# Editing a minibinder against dephospho-CoA kinase

The target is dephospho-CoA kinase from Kiloniella.

Target sequence: MHVLGLTGSIGMGKSTAAKMFQRLKVPVHDADAVVHQLMSKNGAAVQEISALFPETKTATGINRKKLGDAVFGQPGKLKQLEAILHPLVRQKMHRFIDRYARQRRELVVLDIPLLFETGGDKFCDSVLVVSCPKYIQDQRVLSRTGMTVEKYQGILKKQMPDMGKRARADFVIRSNQGRRYSFQQVQQIVEKLGSSDKRASGKQDRRFSPHLSLVCKQ

Starting binder sequence: SEERVIETLERQDAGPPVIRTLVMAMDAEQRRKREAWFDRQAARARSPRLKELVAYVRAFFRQIQAEADD

Backbone model:
Amino acid sequence: MHVLGLTGSIGMGKSTAAKMFQRLKVPVHDADAVVHQLMSKNGAAVQEISALFPETKTATGINRKKLGDAVFGQPGKLKQLEAILHPLVRQKMHRFIDRYARQRRELVVLDIPLLFETGGDKFCDSVLVVSCPKYIQDQRVLSRTGMTVEKYQGILKKQMPDMGKRARADFVIRSNQGRRYSFQQVQQIVEKLGSSDKRASGKQDRRFSPHLSLVCKQ
Amino acid sequence: SEERVIETLERQDAGPPVIRTLVMAMDAEQRRKREAWFDRQAARARSPRLKELVAYVRAFFRQIQAEADD
């Protein structure tokens, strides 16, 4: 089974690409959705979080607004919350991979925030970066409610640049030529990685691609 | 104590999915309170390390908020 990491900078269209994989019946692991599920009604984290932050408990799970108020600005509280959630998030990711490997699925996608910046690419056989020209990125991001040039420039300065992400990627798709074109690119990747062509996976074996890791560390 | 503020900010940068889910859930009042807190830390910061860290974590929060608004 091939594990494909999916990433892209702000405004590049990563979420749209994730939906395209889902339309092609490729399993997609969404790390943000997992954390949300763990804190929802009957979620695996609700009992422990409620014990530590009783003010956050509701009939529908954990109130994330109240939880944010309880943990932000207090040095020990976020660490306690992460100690509850991180093992559960990691367990869900491993169970996702194991489940679809047992079903003999040929391809799964990991949609993990800040994939390169957190080292999440080490769990992937290859990485796909969603990209568009900078002027398109600028237009998409600056049109969002509450966005300013100062906020946007600050965001770009503090994350891995798109060129750096593309240099480390095994695949790049473009999001600026319409959804049909993006979908065709996604289809081509699914056909390549979902085929019985196991010989091509040797070139995409991240165990033997240290140059991508070295570029990241430089 | 700048050291305690640095420790607080560094923890807020750790664990992206946990921080992201909390920041995505913020309403307008919580966002304003958080921005006011960043303004105070930026105004009080003496060391280059703390100034950069405040700017970094603030940018991270703003990115998540922009994604939630999309």
């Amino acid at each position: 089974m091939h594990v494909l990491g999916l990433t892209g900078s702000i405004g590049m269209g990563k979420s749209t690409a994730a939906k395209m994989f889902q339309r092609l019946k490729v399993p997609v692991h969404d790390a943000d959705a997992v954390v949300h599920q763990l804190m929802s009604k009957n979620g695996a984290a609700v009992q422990e979080i409620s014990a530590l932050f009783p003010e956050t408990k509701t009939a529908t799970g954990i109130n994330r607004k109240k939880l944010g108020d309880a943990v932000f600005g207090q040095p020990g509280k976020l660490k306690q919350l992460e100690a509850i959630l991180h093992p559960l998030v990691r367990q869900k990711m491993h169970r996702f991979i194991d489940r679809y490997a047992r079903q003999r699925r040929e391809l799964v996608v990991l949609d993990i925030p800040l994939l390169f910046e957190t080292g999440g690419d080490k769990f992937c056989d290859s990485v796909l970066v969603v990209s568009c020209p900078k002027y398109i990125q600028d237009q998409r991001v600056l049109s969002r409610t509450g966005m300013t040039v100062e906020k946007y420039q600050g965001i770009l300065k503090k994350q891995m640049p798109d060129m750096g992400k593309r240099a480390r990627a095994d695949f790049v798709i473009r999001s600026n030529q319409g959804r049909r074109y993006s979908f065709q690119q996604v289809q081509q990747i699914v056909e390549k990685l979902g085929s019985s062509d196991k010989r091509a996976s040797g070139k995409q074996d991240r165990r033997f691609s240290p140059h991508l890791s070295l570029v990241c560390k430089q | 104590s700048e050291e305690r503020v640095i420790e607080t900010l560094e923890r807020q940068d750790a664990g992206p999915p946990v921080i992201r889910t909390l920041v995505m859930a913020m309403d307008a009042e919580q966002r304003r309170k958080r921005e006011a807190w960043f303004d105070r830390q930026a105004a009080r910061a003496r060391s280059p390390r703390l100034k950069e860290l405040v700017a970094y974590v603030r940018a991270f929060f703003r990115q998540i908020q922009a994604e939630a608004d999309d």

Every structure here is predicted, and each verdict on binding is computed from those structures rather than measured.

## Round 1

What does Thr8Val do to the starting binder?

Result: The design ranks about the same. In the binder's first helix, Thr8 only grazes target Pro75, and valine makes no lasting contact, so there seems little to gain or lose. The starting design remains the parent sequence, on which the next edits are made.

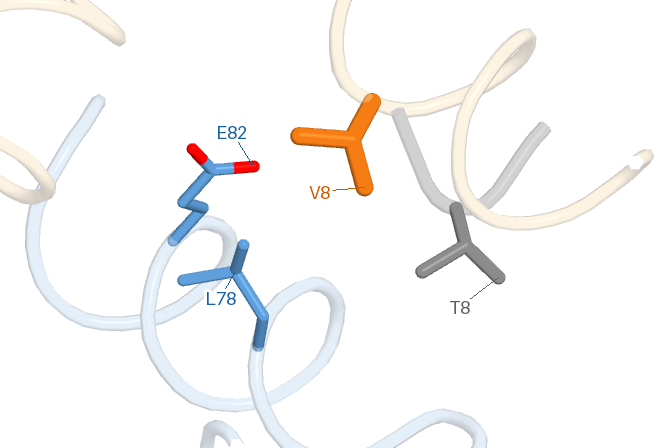
Thr8Val near target Leu78 and Glu82, with the old binder overlaid on the new pose (old side chain gray, new orange, target residues blue). Only one of the repeated predictions is pictured each time, with dashes for its possible hydrogen bonds; some don't hold up in repeat predictions, and the text doesn't count them.

## Round 2

How does the binder fare with Val18Gln + Phe61Asp + Asp69Ile?

Result: It ranks far lower and cannot be placed reliably on the target. In the parent sequence, Val18 rests against target Leu81, Glu82 and Leu85, Phe61 meets target Phe72, and Asp69 just brushes target Thr145. Making two hydrophobic contact residues polar is a plausible cause, though no edit is isolated.

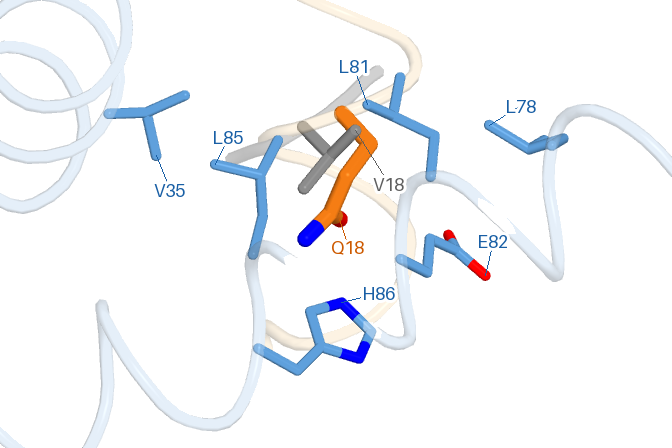
Val18Gln overlaid on the parent pose, with target Val35, Leu78, Leu81, Glu82, Leu85 and His86.

## Round 3

What follows from Tyr56Phe + Phe60Ile + Glu67Phe, all in helix 4?

Result: The variant is a far poorer predicted binder. Beforehand, Tyr56 lies against target Lys158 and Phe60 against target Leu114, while Glu67 hardly reaches target Arg144. The variant has no dependable pose, so its contacts cannot explain the drop.

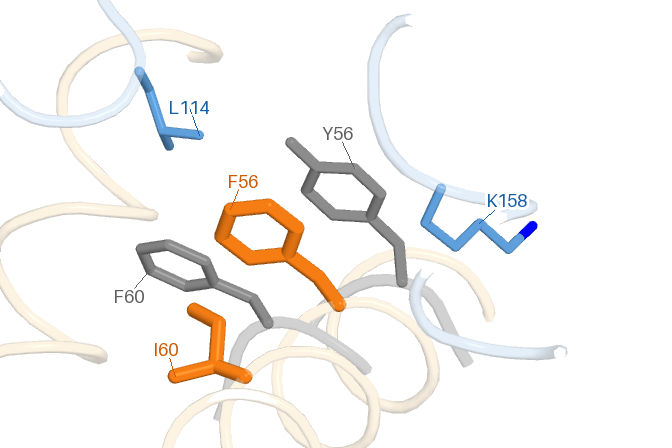
Tyr56Phe + Phe60Ile overlaid on the parent pose, with target Leu114 and Lys158.

## Round 4

What happens with Pro17Leu in helix 2?

Result: The modelled interface improves, and this becomes the parent sequence. Proline touches only target Ala31, whereas leucine also reaches Val35 and Pro113. The longer side chain probably fills this nonpolar patch better. Binder Thr21 and Leu22 also gain contacts with target Arg64, although binder Glu52 loses its salt bridge to target Lys158.

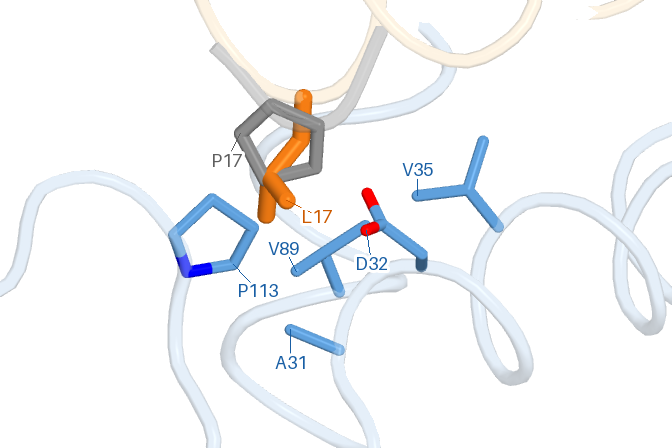
Pro17Leu among target Ala31, Asp32, Val35, Val89 and Pro113.

## Round 5

Where does Gln12Tyr + Val23Leu + Ala25Leu rank?

Result: Far lower than the parent sequence. Tyr12 keeps glutamine's contacts with target Phe72 and Leu78 and adds a hydrogen bond to the Gly73 backbone. Binder position 23 loses target Phe72, and position 25 moves from target Arg64 to Met39, Leu67 and Gly68. The pose shifts, and binder Leu17 leaves target Ala31 and Val35, which may outweigh the new contacts.

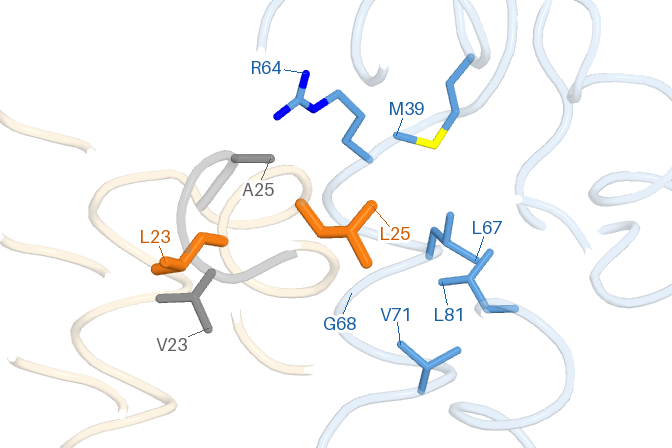
Val23Leu + Ala25Leu near target Met39, Arg64, Leu67 and Gly68, with the old binder overlaid on the new pose.

## Round 6

What is the effect of Ile19Thr + Tyr56Arg?

Result: The pair outperforms the parent sequence in silico and is carried forward. Thr19 gives up isoleucine's packing against target Phe72 and Leu78, and Arg56 only skims target Lys158, where tyrosine rested. These local losses do not explain the gain. It may come from helix 1, where binder Glu7 now meets target Pro75 and binder Arg11 gains target Leu78 and a salt bridge to Glu82.

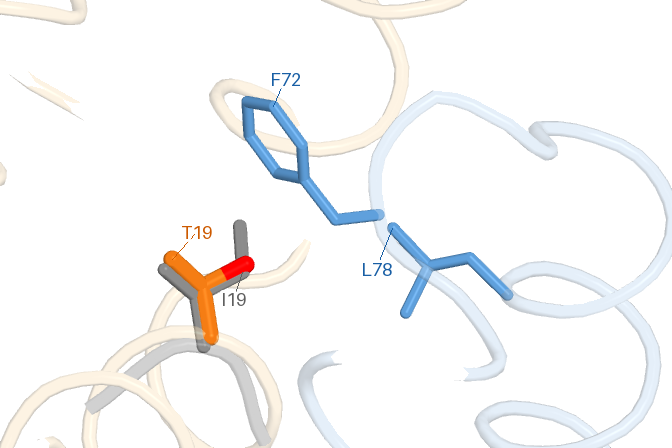
Ile19Thr beside target Phe72 and Leu78.

## Round 7

How does the interface respond to Glu52Lys + Ala66Gly + Asp69Ala?

Result: The modelled interface deteriorates. In the current parent sequence, Glu52 again forms a salt bridge with target Lys158, and reversing its charge removes that pairing. Gly66 keeps the backbone hydrogen bond to target Arg144, while Ala69 loses a faint contact with target Thr145. The lost bridge may matter, as may glycine's tendency to loosen a helix.

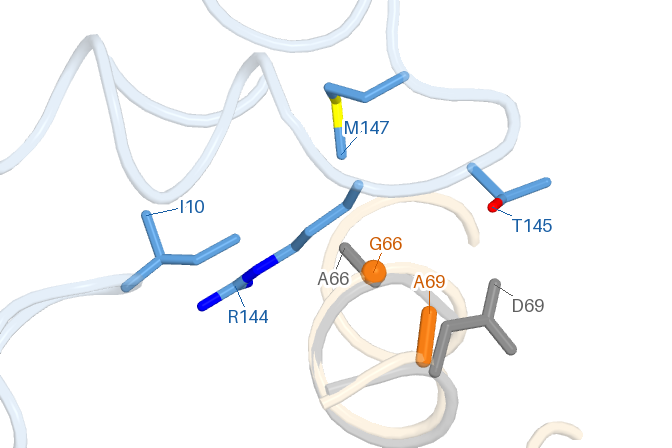
Ala66Gly + Asp69Ala near target Ile10, Arg144, Thr145 and Met147.

## Round 8

Does Arg62Lys in helix 4 change the ranking?

Result: Yes, the design ranks lower. Arginine lies against target Lys151 and Ile155. Lysine keeps only Lys151 and brings its own positive charge close to it, so lost packing and repulsion are likely costs. The bridge from binder Glu52 to target Lys158 also disappears.

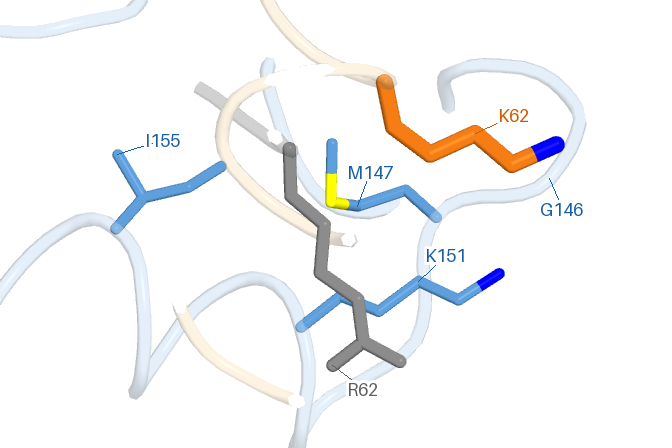
Arg62Lys with target Gly146, Met147, Lys151 and Ile155.

## Round 9

What does Ala25Leu do on its own?

Result: It makes a far poorer predicted binder. Either side chain touches target Arg64, but with leucine, binder Thr21 loses its hydrogen bonds to that arginine and binder Leu17 loses target Ala31. The added bulk probably keeps helix 2 from seating closely, which may also have contributed in round 5.

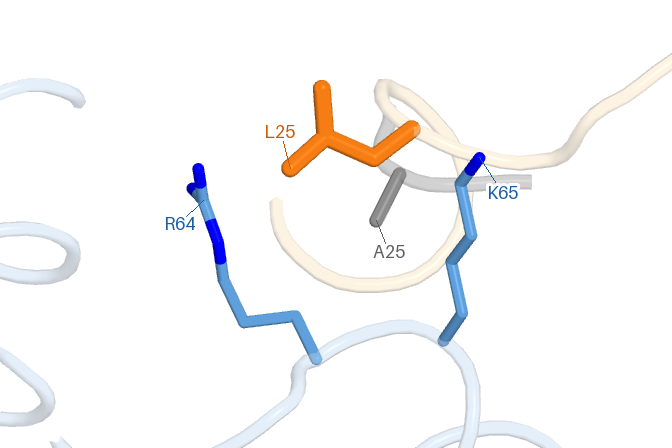
Ala25Leu beside target Arg64 and Lys65.

## Round 10

How does Arg4His + Thr8Val + Asp70Ser compare?

Result: It ranks higher and becomes the parent sequence. His4 lightly touches target Gly73 and Pro75, where arginine had no stable contact. Val8 keeps threonine's contact with target Gly73 and adds Pro75, a suitable nonpolar partner. Ser70 stays against target Arg144 without the salt bridge, and binder Pro16 gains target Leu114. Thr8Val alone was neutral in the starting design, so the gain may depend on its companions or on earlier edits.

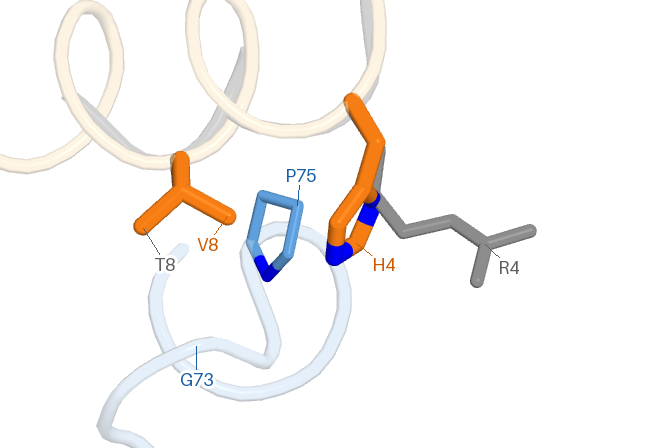
Arg4His + Thr8Val beside target Gly73 and Pro75.

## Round 11

What comes of Gln30Asp + Glu52Asp?

Result: The variant underperforms in silico. Gln30, in helix 3, hydrogen-bonds to target Asp69 and the Lys65 backbone. Aspartate trades these bonds for a salt bridge with Lys65, but puts a negative charge beside target Asp69. Because Asp52 preserves the bridge to target Lys158, position 30 is the likelier cause.

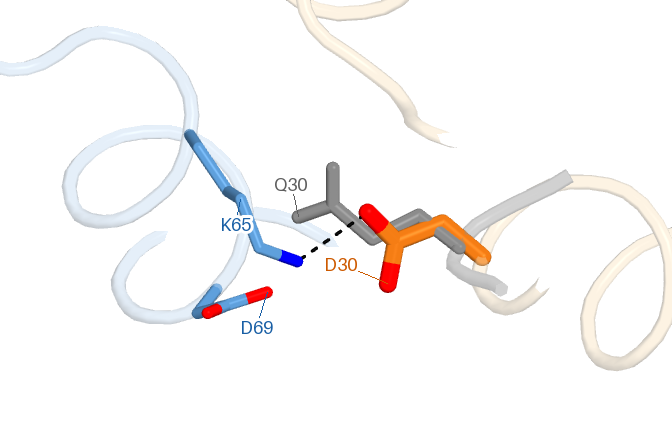
Gln30Asp with target Lys65 and Asp69.

## Round 12

What happens with Glu7Arg + Val18Met + Leu22Thr?

Result: The design ranks far lower, and its placement is too uncertain to read contacts from. In the parent sequence, Glu7 touches target Pro75, Val18 sits against target Leu81, Glu82 and Leu85, and Leu22 covers target Leu67 and Gly68. Lengthening one hydrophobic side chain while making another smaller and polar may spoil the fit of helix 2.

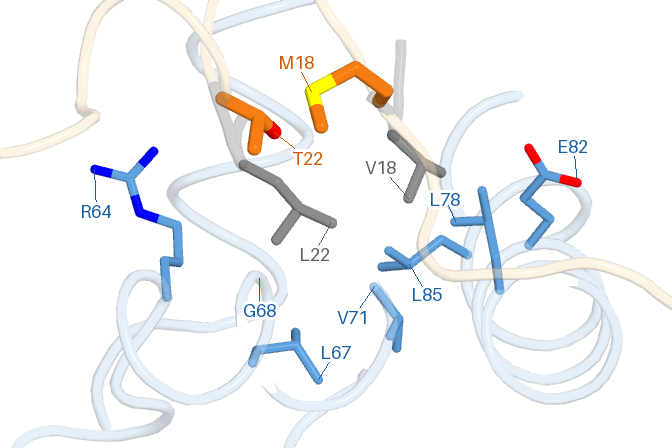
Val18Met + Leu22Thr overlaid on the parent pose, near target Leu67, Gly68, Glu82 and Leu85.

## Round 13

How does the binder fare with Arg11Tyr + Leu22Tyr + Arg62Tyr?

Result: It underperforms by a wide margin in silico, and no trustworthy pose emerges. Tyrosine cannot reproduce Arg11's salt bridge to target Glu82. Its ring may also fit poorly where Leu22 meets target Leu67 and Gly68, or where Arg62 meets target Lys151 and Ile155. The effects cannot be separated.

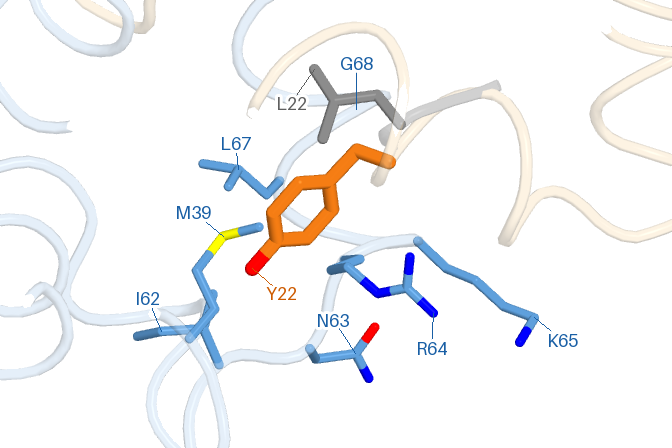
Leu22Tyr overlaid on the parent pose, near target Met39, Arg64, Leu67 and Gly68.

## Round 14

What is the effect of Val18Ile?

Result: The ranking is essentially unchanged, and the parent sequence keeps valine. Isoleucine holds the contacts with target Leu81, Glu82 and Leu85 and adds His86. The site appears to tolerate a slightly larger branched side chain without rewarding it.

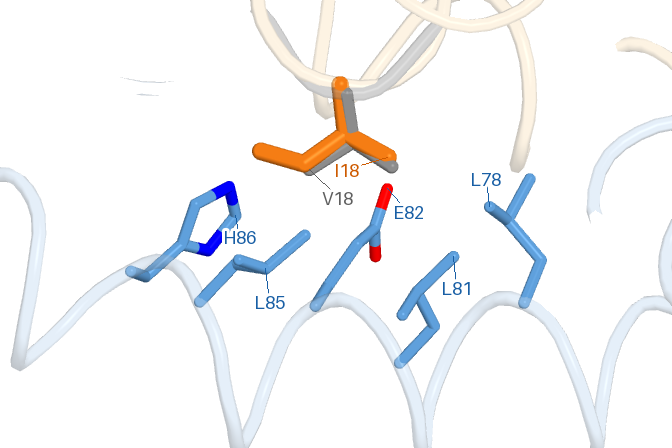
Val18Ile among target Leu78, Leu81, Glu82, Leu85 and His86.

## Round 15

What does Arg34Phe do in helix 3?

Result: The modelled interface deteriorates. Both side chains lie against target Phe72, but only arginine forms a salt bridge with target Asp69. Aromatic packing apparently cannot make up for that charge pair.

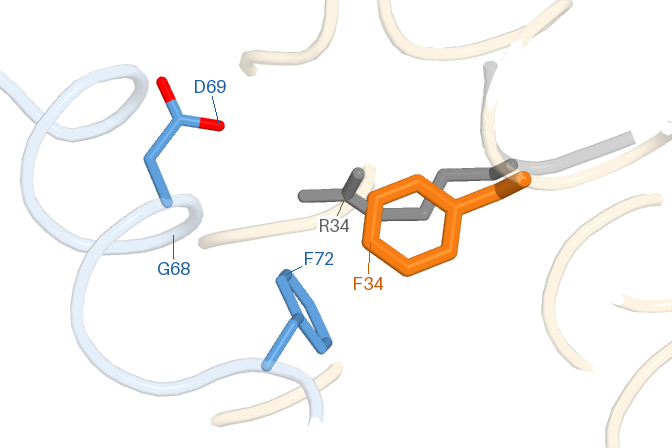
Arg34Phe with target Gly68, Asp69 and Phe72.

## Round 16

Where does Val8His + Ala25Gln + Glu67Tyr rank?

Result: Lower than the parent sequence. His8 keeps target Gly73 and Pro75, adding Phe72 and a hydrogen bond to the Gly73 backbone. Binder position 67 remains marginal, near target Arg144. Gln25 still touches target Arg64 but loses alanine's backbone hydrogen bond to Lys65. Bulk at position 25 is again a suspect, though not isolated here.

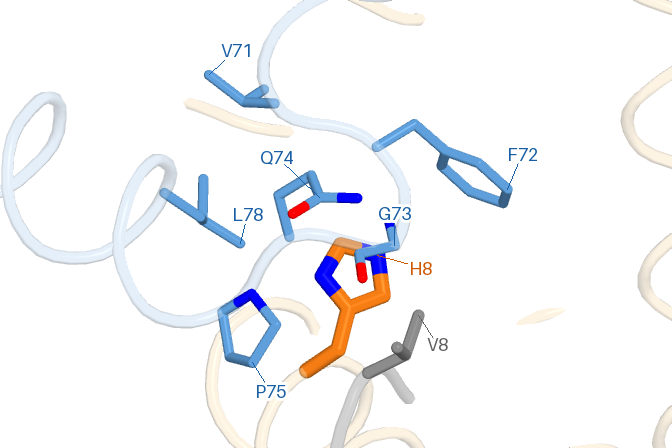
Val8His near target Phe72, Gly73, Gln74 and Pro75.

## Round 17

What follows from Trp37Met + Ala59Val + Asp69Thr?

Result: This is a far poorer predicted binder. Met37 loses tryptophan's contact with target Phe72. Val59 extends from target Lys158 to Gly154 and Ile155, while Thr69 swaps a glancing contact with target Thr145 for one with Arg144. Lost aromatic packing or crowding at position 59 could each contribute.

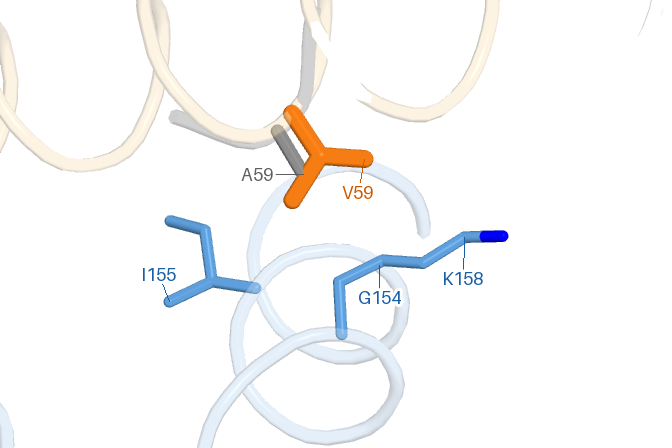
Ala59Val beside target Gly154, Ile155 and Lys158.

## What the target wants from a binder

The best design comes from round 10 and ranks far higher than the start, with a confidently predicted interface. It carries Arg4His + Thr8Val + Pro17Leu + Ile19Thr + Tyr56Arg + Asp70Ser.

Final binder sequence: SEEHVIEVLERQDAGPLVTRTLVMAMDAEQRRKREAWFDRQAARARSPRLKELVARVRAFFRQIQAEADS

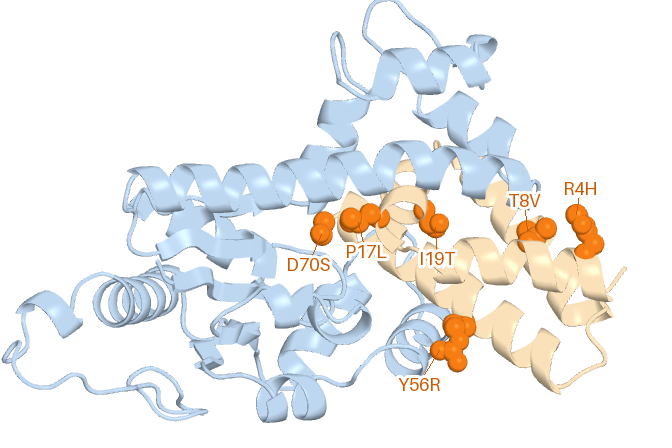
The final complex, with the target pale blue, the binder pale orange and side chains that differ from the start as orange spheres.

The predictions favor a closely seated helix 2. That means leucine at binder position 17 against target Ala31 and Pro113, valine or isoleucine at 18 against target Leu81 and Leu85, and a small alanine at 25. The best design also keeps Arg20 paired with target Asp32, Thr21 hydrogen-bonded to target Arg64, and Leu22 against target Leu67 and Gly68.

Around that helix, they favor complementary polar side chains: Arg34 and Gln30 for target Asp69, Arg11 for target Glu82, and an acidic residue at 52 for target Lys158. Arginine is preferred to lysine at 62, against target Lys151 and Ile155. Aromatic residues appear worth keeping, with Trp37 and Phe61 on target Phe72 and Phe60 on target Leu114. Among these surrounding positions, only 34 and 62 are tested by single edits.

The predictions disfavor bulk at position 25 and loss of the salt bridge at 34. More tentatively, they disfavor polar replacements at 18, 22 and 61, and like charges brought close to target Asp69 or Lys151. Added contacts appear to be a poor trade when they unseat helix 2.